Mutational analysis of a minibinder against adenosylcobinamide kinase

The target is bacterial adenosylcobinamide kinase.

Target sequence: MKLIIGGAYNGKLNYVKETLRVVDEDICYIQDTLDLSKSVLYGIHHFIYHNALNGISSLPFFEEHLDDLKTKVIVCDEISSGIVPLKKEERFYREEVGRILQFLSRESNSIIRIFCGIEVVLKDE

Starting binder sequence: SAELQEIIRSIRSKIAGTERFKRIVQKVAANPKNSKERARKLNDAVAELKKQLRQLRQQLREALAQQ

Predicted starting complex, target first:
């Protein structure tokens, strides 16, 4: 499993298309639900946000579907930059993303964070 | 309050995570094989992380003062 993390508009999609050479047909552009038939899951934070608005934790979904996810490229925005929000709902969402990224990081053999326009390799096994 | 304690815990967790990432970027920046431009971008990234840590540490001080 390959995990790509970065801020919005920090070149994550360009990295997927140009460096990993993935075509649009293989990409699930997530808005609220996941298509597990696709090899690239782009924007899992949108899925997590959708569930968080309904008071639903997304971590059990990623745990349950781990076997399907092991062969995929998973892309997530870094949404926890800067200060911690005071609103409880926003903190829940950010903490959910953090827990899920921690789980996925343990299960990934490759982790790249795109930060300040730079690709930083966190894990390469 | 229970909510304030959760906020404090969240701030401390974010500080620790940001410090870990800063150490990773500093190690990458120290590689002598980096080009001058890459080294500059990496040092700029460290400066941004230091800025984020200052903001989080200020947020922590303010939360602790509310206890």
């Amino acid at each position: 499993m390959k995990l790509i993390i970065g801020g919005a508009y920090n070149g994550k999609l360009n990295y997927v298309k140009e460096t990993l050479r993935v075509v649009d047909e293989d990409i699930c552009y997530i808005q609220d639900t996941l298509d597990l038939s696709k090899s690239v899951l782009y924007g899992i934070h949108h899925f997590i946000y959708h569930n968080a608005l309904n008071g639903i934790s997304s971590l059990p979904f990623f745990e349950e579907h781990l076997d399907d996810l092991k062969t995929k490229v998973i892309v997530c925005d870094e949404i926890s930059s800067g200060i911690v929000p005071l609103k409880k709902e926003e903190r829940f969402y950010r903490e959910e993303v953090g827990r899920i990224l921690q789980f996925l990081s343990r299960e990934s053999n490759s982790i790249i964070r795109i930060f300040c326009g730079i690709e930083v390799v966190l894990k390469d096994e | 309050s229970a909510e304030l304690q959760e906020i404090i815990r969240s701030i401390r967790s974010k500080i620790a995570g940001t410090e870990r990432f800063k150490r990773i970027v500093q190690k990458v920046a120290a590689n002598p094989k980096n080009s001058k431009e890459r080294a500059r971008k990496l040092n700029d990234a460290v400066a941004e992380l230091k800025k984020q840590l200052r903001q989080l540490r200020q947020q922590l001080r303010e939360a602790l003062a509310q206890q």

Nothing here is measured; all structures and outcomes are computational predictions.

The first mutation, I11T, is predicted to be damaging relative to the starting binder, which remains the reference. Ile11, on the binder's first helix, rests against target Val84, whereas threonine only grazes it. Binder Lys14 also loses its polar bonds to target Glu78 and Ser80. Threonine is probably too small and polar to cover the valine.

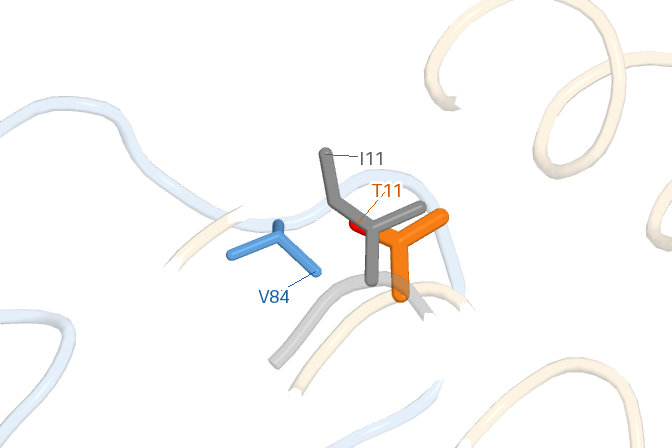
I11T beside target Val84, with the old side chain gray, the new one orange and target residues blue. In every panel, a dashed line is a polar contact in that particular model; the text goes by what most predictions agree on, which may be fewer bonds.

Combining I11L, F21G and A45R sharply reduces predicted binding. The variant cannot be placed reliably on the target. In the reference, binder Phe21 and Ala45 both touch target Phe115, so removing a ring while adding a long, charged side chain plausibly disrupts that patch, although the mutations cannot be judged separately.

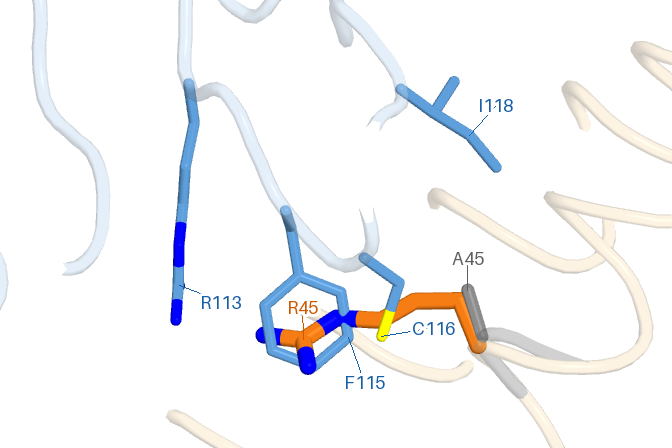
A45R, overlaid on the reference pose, with target Arg113, Phe115, Cys116 and Ile118.

K14R is predicted to be tolerated, without clear gain, and is not retained. Binder Lys14 forms a salt bridge with target Glu78 and a hydrogen bond with Ser80. Arginine instead bonds to the target backbone at Ser80, Gly82 and Ile83, but approaches the like-charged Arg94, and binder Arg9 loses its salt bridge to target Glu95. Gains and losses may cancel.

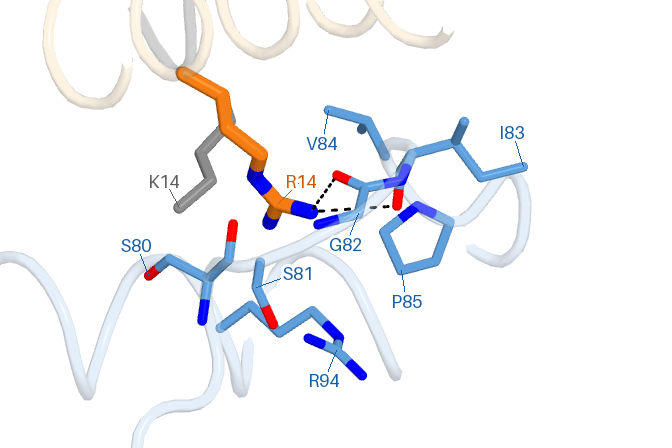
K14R with the target's Ser80 to Pro85 loop and Arg94.

With A45W, the modelled interaction gets weaker. Ala45, on the binder's second helix, sits against target Phe115 and Cys116. Tryptophan reaches target Arg113, Ile114, Phe115 and Val120, but binder Phe21 loses its hold on the last two. The bulky indole appears to displace existing packing.

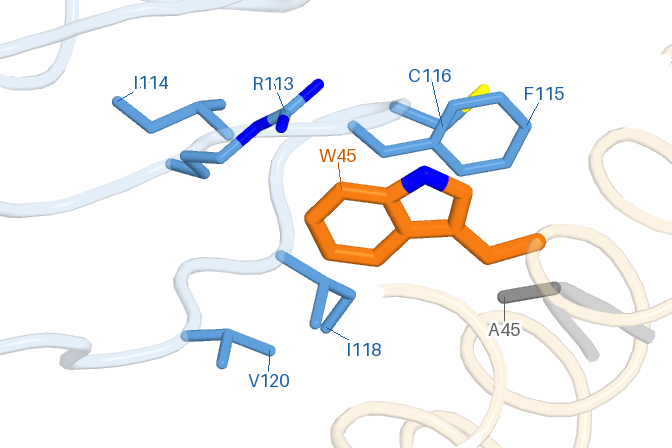
A45W among target Arg113, Ile114, Phe115, Cys116 and Val120.

The predicted effect of R9Q with K14M is negative. Binder Arg9 pairs with target Glu95, while glutamine finds no lasting partner. Binder Met14 still touches target Ser80 but lacks the lysine's hydrogen bond to it and salt bridge to Glu78. Either loss of charge could contribute.

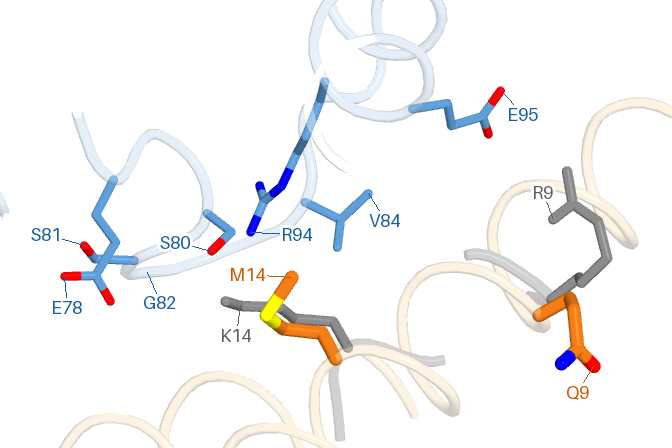
R9Q and K14M with target Glu78, Ser80, Arg94 and Glu95.

L42I is predicted to be advantageous, and this variant becomes the reference. On the binder's second helix, both leucine and isoleucine lie against target Ile118, and elsewhere the salt bridge from binder Arg9 to target Glu95 disappears. These contacts do not explain the gain.

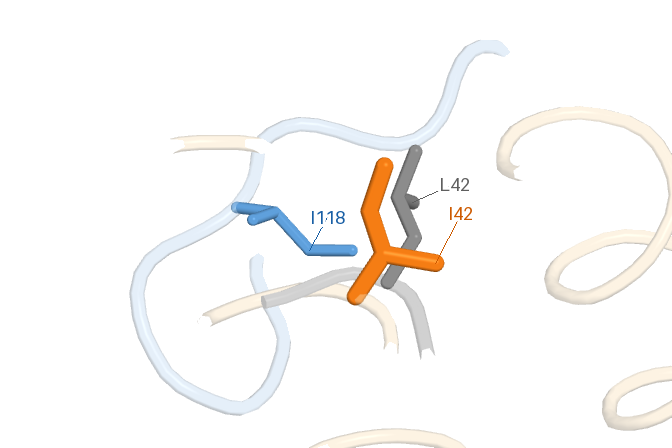
L42I next to target Ile118.

For I7F with I24V, predicted affinity is lower. Binder Phe7 keeps the isoleucine's contacts with target Leu86 and Arg91 and adds Val84. Further along the helix, binder Ile24 lies against target Leu122, which valine scarcely reaches. The shorter side chain may cost more than the ring supplies, but neither mutation is tested alone.

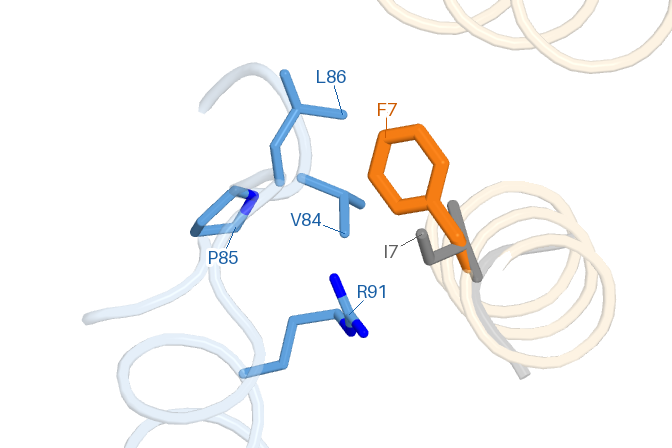
I7F with target Val84, Pro85, Leu86 and Arg91.

S10L and S13R together improve predicted binding, and both enter the reference. Binder Ser10 touches target Val84 in the preceding model, and leucine contacts both Val84 and Glu95. Binder Ser13 has no stable partner, whereas arginine forms a salt bridge with target Glu95. Added nonpolar surface and renewed pairing of that acid may both help.

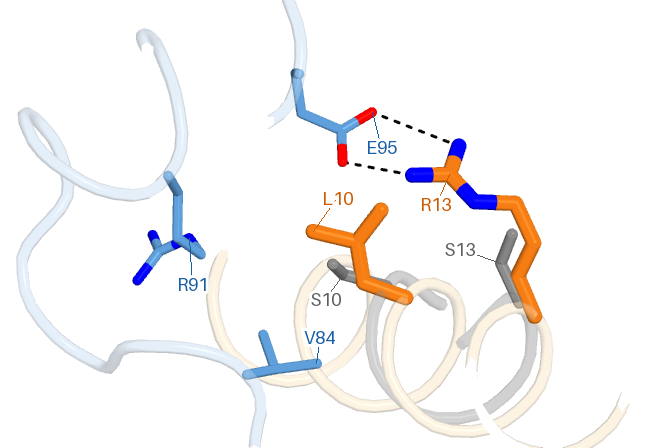
S10L and S13R facing target Val84, Arg91 and Glu95.

With K14Q, N43Q and L56F, the modelled interaction gets stronger, and all three are carried forward. Binder Lys14 hydrogen-bonds to target Ser80; glutamine bonds to the backbone of Ser80 and Gly82 and to Arg94, a neighbor that may suit a neutral amide better than a cation. Binder Phe56 extends the leucine's contact with target Ile83 to Gly82. Binder position 43 makes no persistent contact in either form. The individual contributions are unresolved.

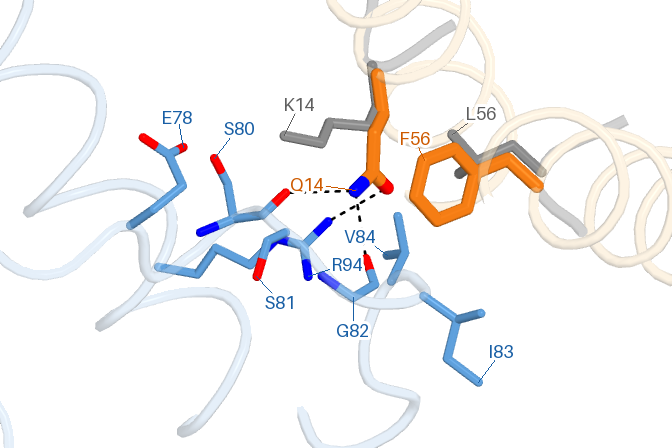
K14Q and L56F with target Ser80, Gly82, Ile83 and Arg94.

The combination of E3K, Q14R and E48D is predicted to be severely damaging. No dependable bound arrangement emerges. In the reference, binder Glu3 pairs with target Arg91 and binder Gln14 with target Arg94, so new positive charges at these positions could be repelled. Shortening binder Glu48 might also loosen its contact with target Phe115 and Cys116.

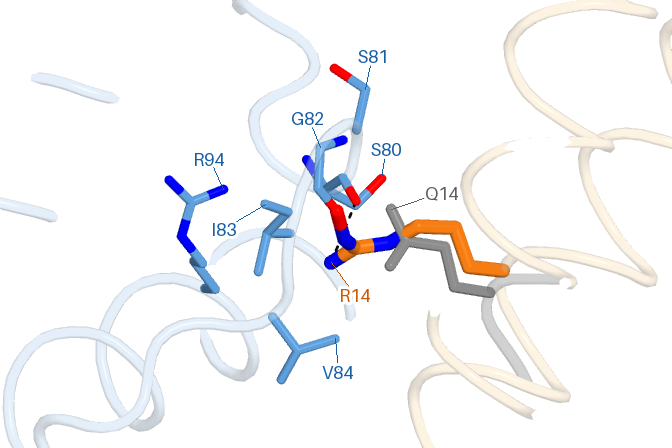
Q14R near target Ser80, Gly82 and Arg94.

I11M leaves predicted binding essentially unchanged, and the reference keeps isoleucine. Both side chains cover target Val84, although binder Phe56 loses its packing and binder Gln14 its bond to target Arg94. Set beside the threonine result, this suggests that position 11 needs sufficient nonpolar bulk more than one exact shape.

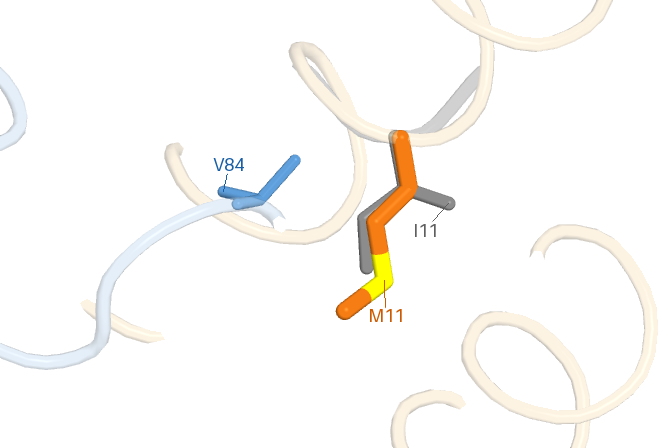
I11M beside target Val84.

Predicted affinity is much lower for K41L with A45Y. The placement of this variant is too uncertain to assign contacts. In the reference, binder Lys41 lies along target Ile118, and binder Ala45 against target Phe115 and Cys116. Crowding by tyrosine would agree with the tryptophan result, though K41L may contribute.

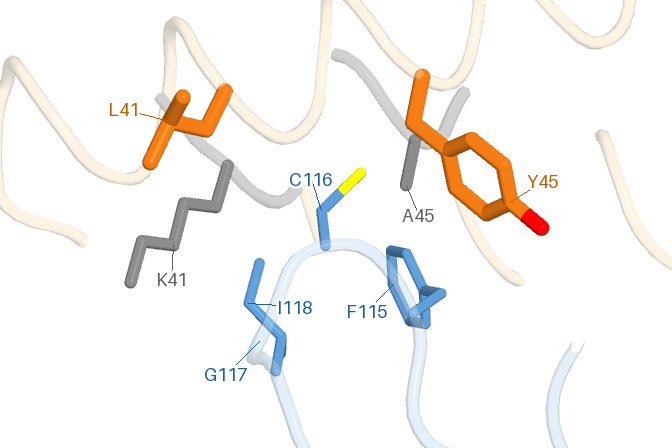
K41L and A45Y with target Phe115, Cys116, Gly117 and Ile118.

L10D with R13S has a negative predicted effect. Binder Asp10 trades the leucine's contact with target Val84 for a salt bridge to Arg94, while binder Ser13 gives up the arginine's bridge to target Glu95. Binder Glu3 also disengages from target Arg91. The new ion pair apparently cannot offset these losses.

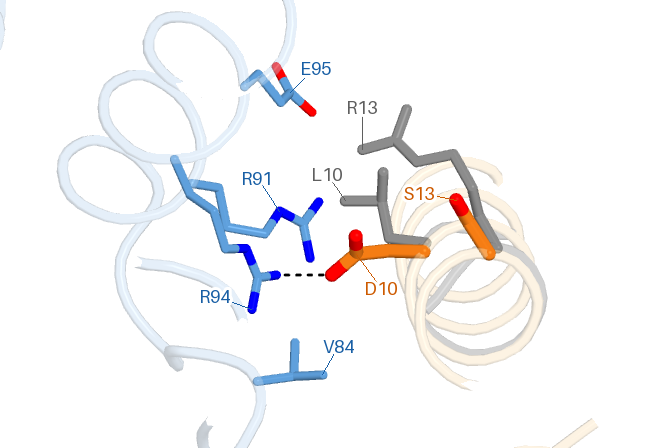
L10D and R13S with target Val84, Arg91, Arg94 and Glu95.

When L10V, A45L and F56L are combined, the modelled interaction gets far weaker. No convincing complex is obtained. The mutations shrink binder side chains that cover target Val84 (Leu10) and target Gly82 and Ile83 (Phe56), and again enlarge binder position 45. Crowding beside target Phe115 is plausible but not isolated.

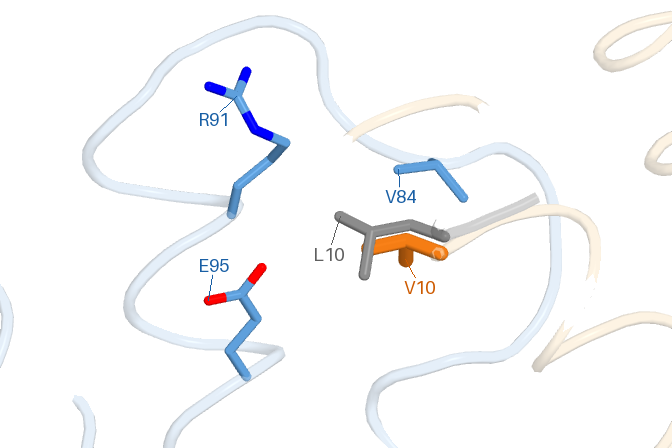
L10V near target Val84, Arg91 and Glu95.

E3K alone reduces predicted binding. Binder Glu3 lies against target Arg91 and forms a salt bridge with it; lysine replaces that attraction with a nearby like charge, the probable cause. The loss is smaller than in the earlier triple variant containing E3K, suggesting that Q14R, E48D or both add to the damage there.

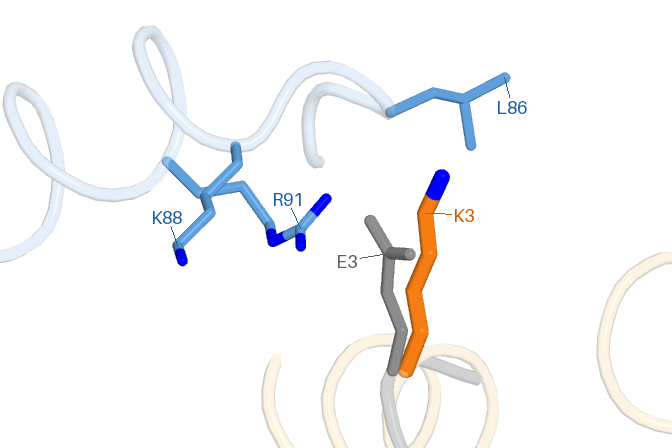
E3K with target Leu86, Lys88 and Arg91.

Q52I with Q59M is predicted to be highly damaging. Binder Ile52 settles against target Phe115, which the glutamine only brushes. Binder Met59 still touches target Val84 but lacks the glutamine's hydrogen bond to its backbone and contact with Ile83. Binder Ile42 also separates from target Ile118. The lost backbone bond may help position the second helix, though Q52I could share responsibility.

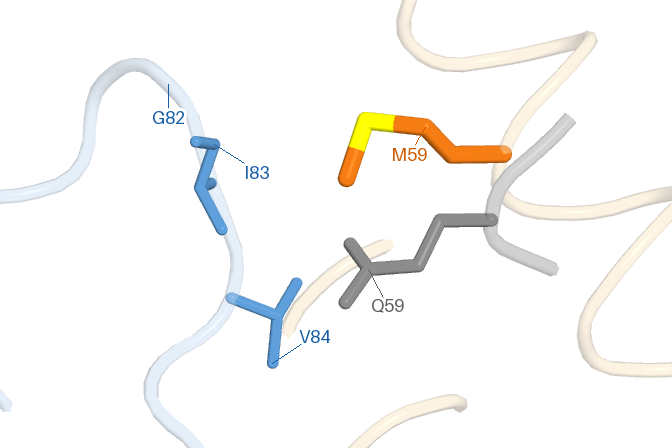
Q59M beside target Gly82, Ile83 and Val84.

For D44M, L49W and Q59F together, the predicted effect is strongly negative. Binder position 44 has no consistent partner before or after. Binder Trp49 makes only marginal contact with target Phe115, where leucine packs, and binder Phe59 retains target Ile83 but not the Val84 backbone bond. Binder Phe21 and Ile24 both lose target Leu122, suggesting that the larger side chains shift the interface.

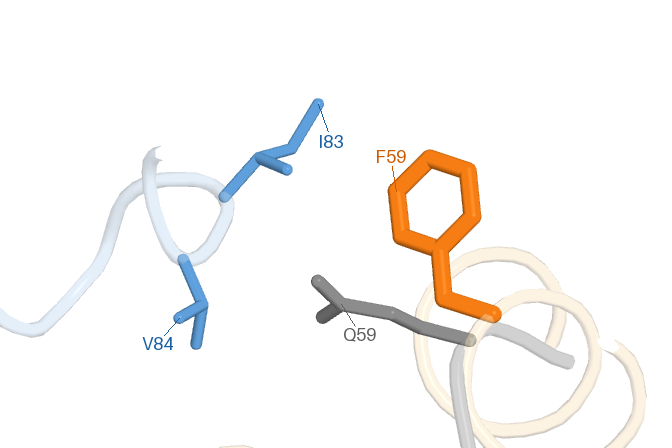
Q59F beside target Ile83 and Val84.

F21I on its own greatly lowers predicted affinity. The ring of binder Phe21 spans Arg113, Phe115, Val120 and Leu122 on the target's strands, and with isoleucine no well-defined binding mode is found. Hydrophobicity alone appears insufficient; a broad, flat side chain probably fits this surface better.

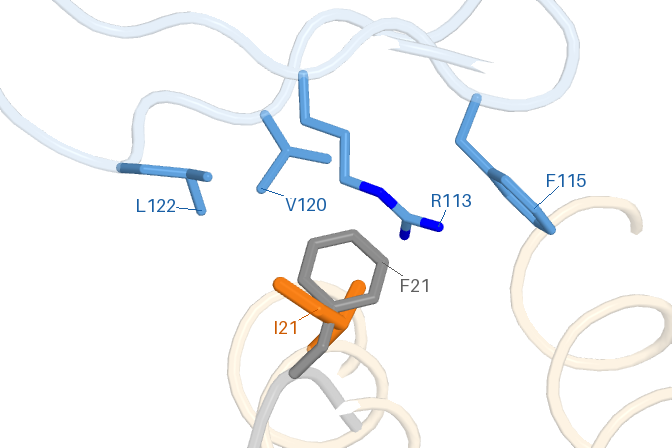
F21I among target Arg113, Phe115, Val120 and Leu122.

Q14M weakens the modelled interaction. Methionine touches target Ser80 but cannot reproduce the glutamine's hydrogen bonds to the Ser80 and Gly82 backbone or to Arg94. Binder Arg9 regains its bridge to target Glu95, evidently without compensating. As with the earlier variant containing K14M, the result suggests that this loop favors a hydrogen-bonding partner.

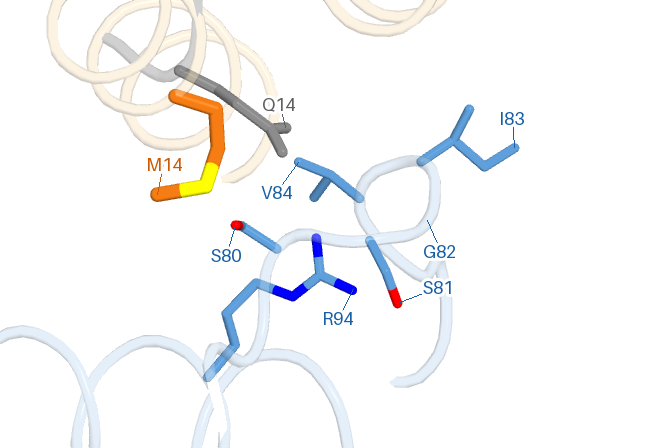
Q14M with target Ser80, Gly82 and Arg94.

The best design overall carries S10L, S13R, K14Q, L42I, N43Q and L56F. Its predicted binding is greatly improved over the starting binder, and its interface is modelled with confidence.

Final binder sequence: SAELQEIIRLIRRQIAGTERFKRIVQKVAANPKNSKERARKIQDAVAELKKQLRQFRQQLREALAQQ

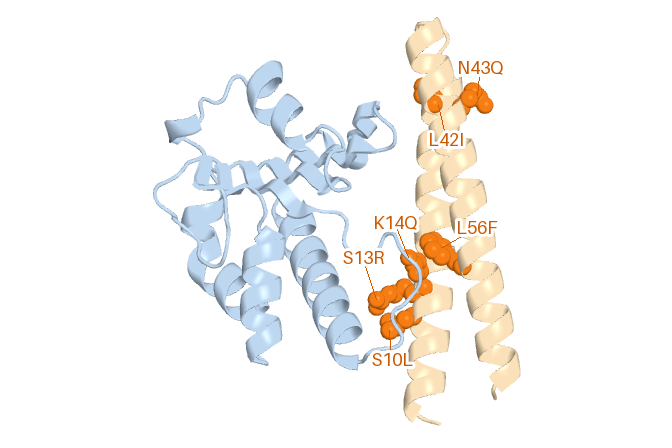
The final complex, with the target pale blue, the binder pale orange and side chains that differ from the start as orange spheres.

The predictions favor a binder that engages three regions of this target. Over the target's Arg113 to Leu122 segment, they favor the aromatic ring of binder Phe21 and the small binder Ala45, surrounded by the binder's Ile24, Lys41, Ile42, Glu48 and Leu49. Along the target's Ser80 to Val84 loop, they favor nonpolar cover from binder Leu10, Ile11 (or methionine) and Phe56, with binder Gln14 and Gln59 hydrogen-bonding to the backbone. On the target helix, they favor complementary charges: binder Glu3 and Glu6 opposite target Arg91, and binder Arg13 opposite target Glu95. Several of these preferences, including those at binder positions 10, 13, 56 and 59, rest only on combined mutations, and Glu6 is never varied. In the binder, the predictions disfavor removing the ring at 21, adding bulk at 45, placing a small polar residue at 11 or a positive charge at 3, and exchanging the hydrogen-bonding side chains at 14 or 59 for nonpolar ones.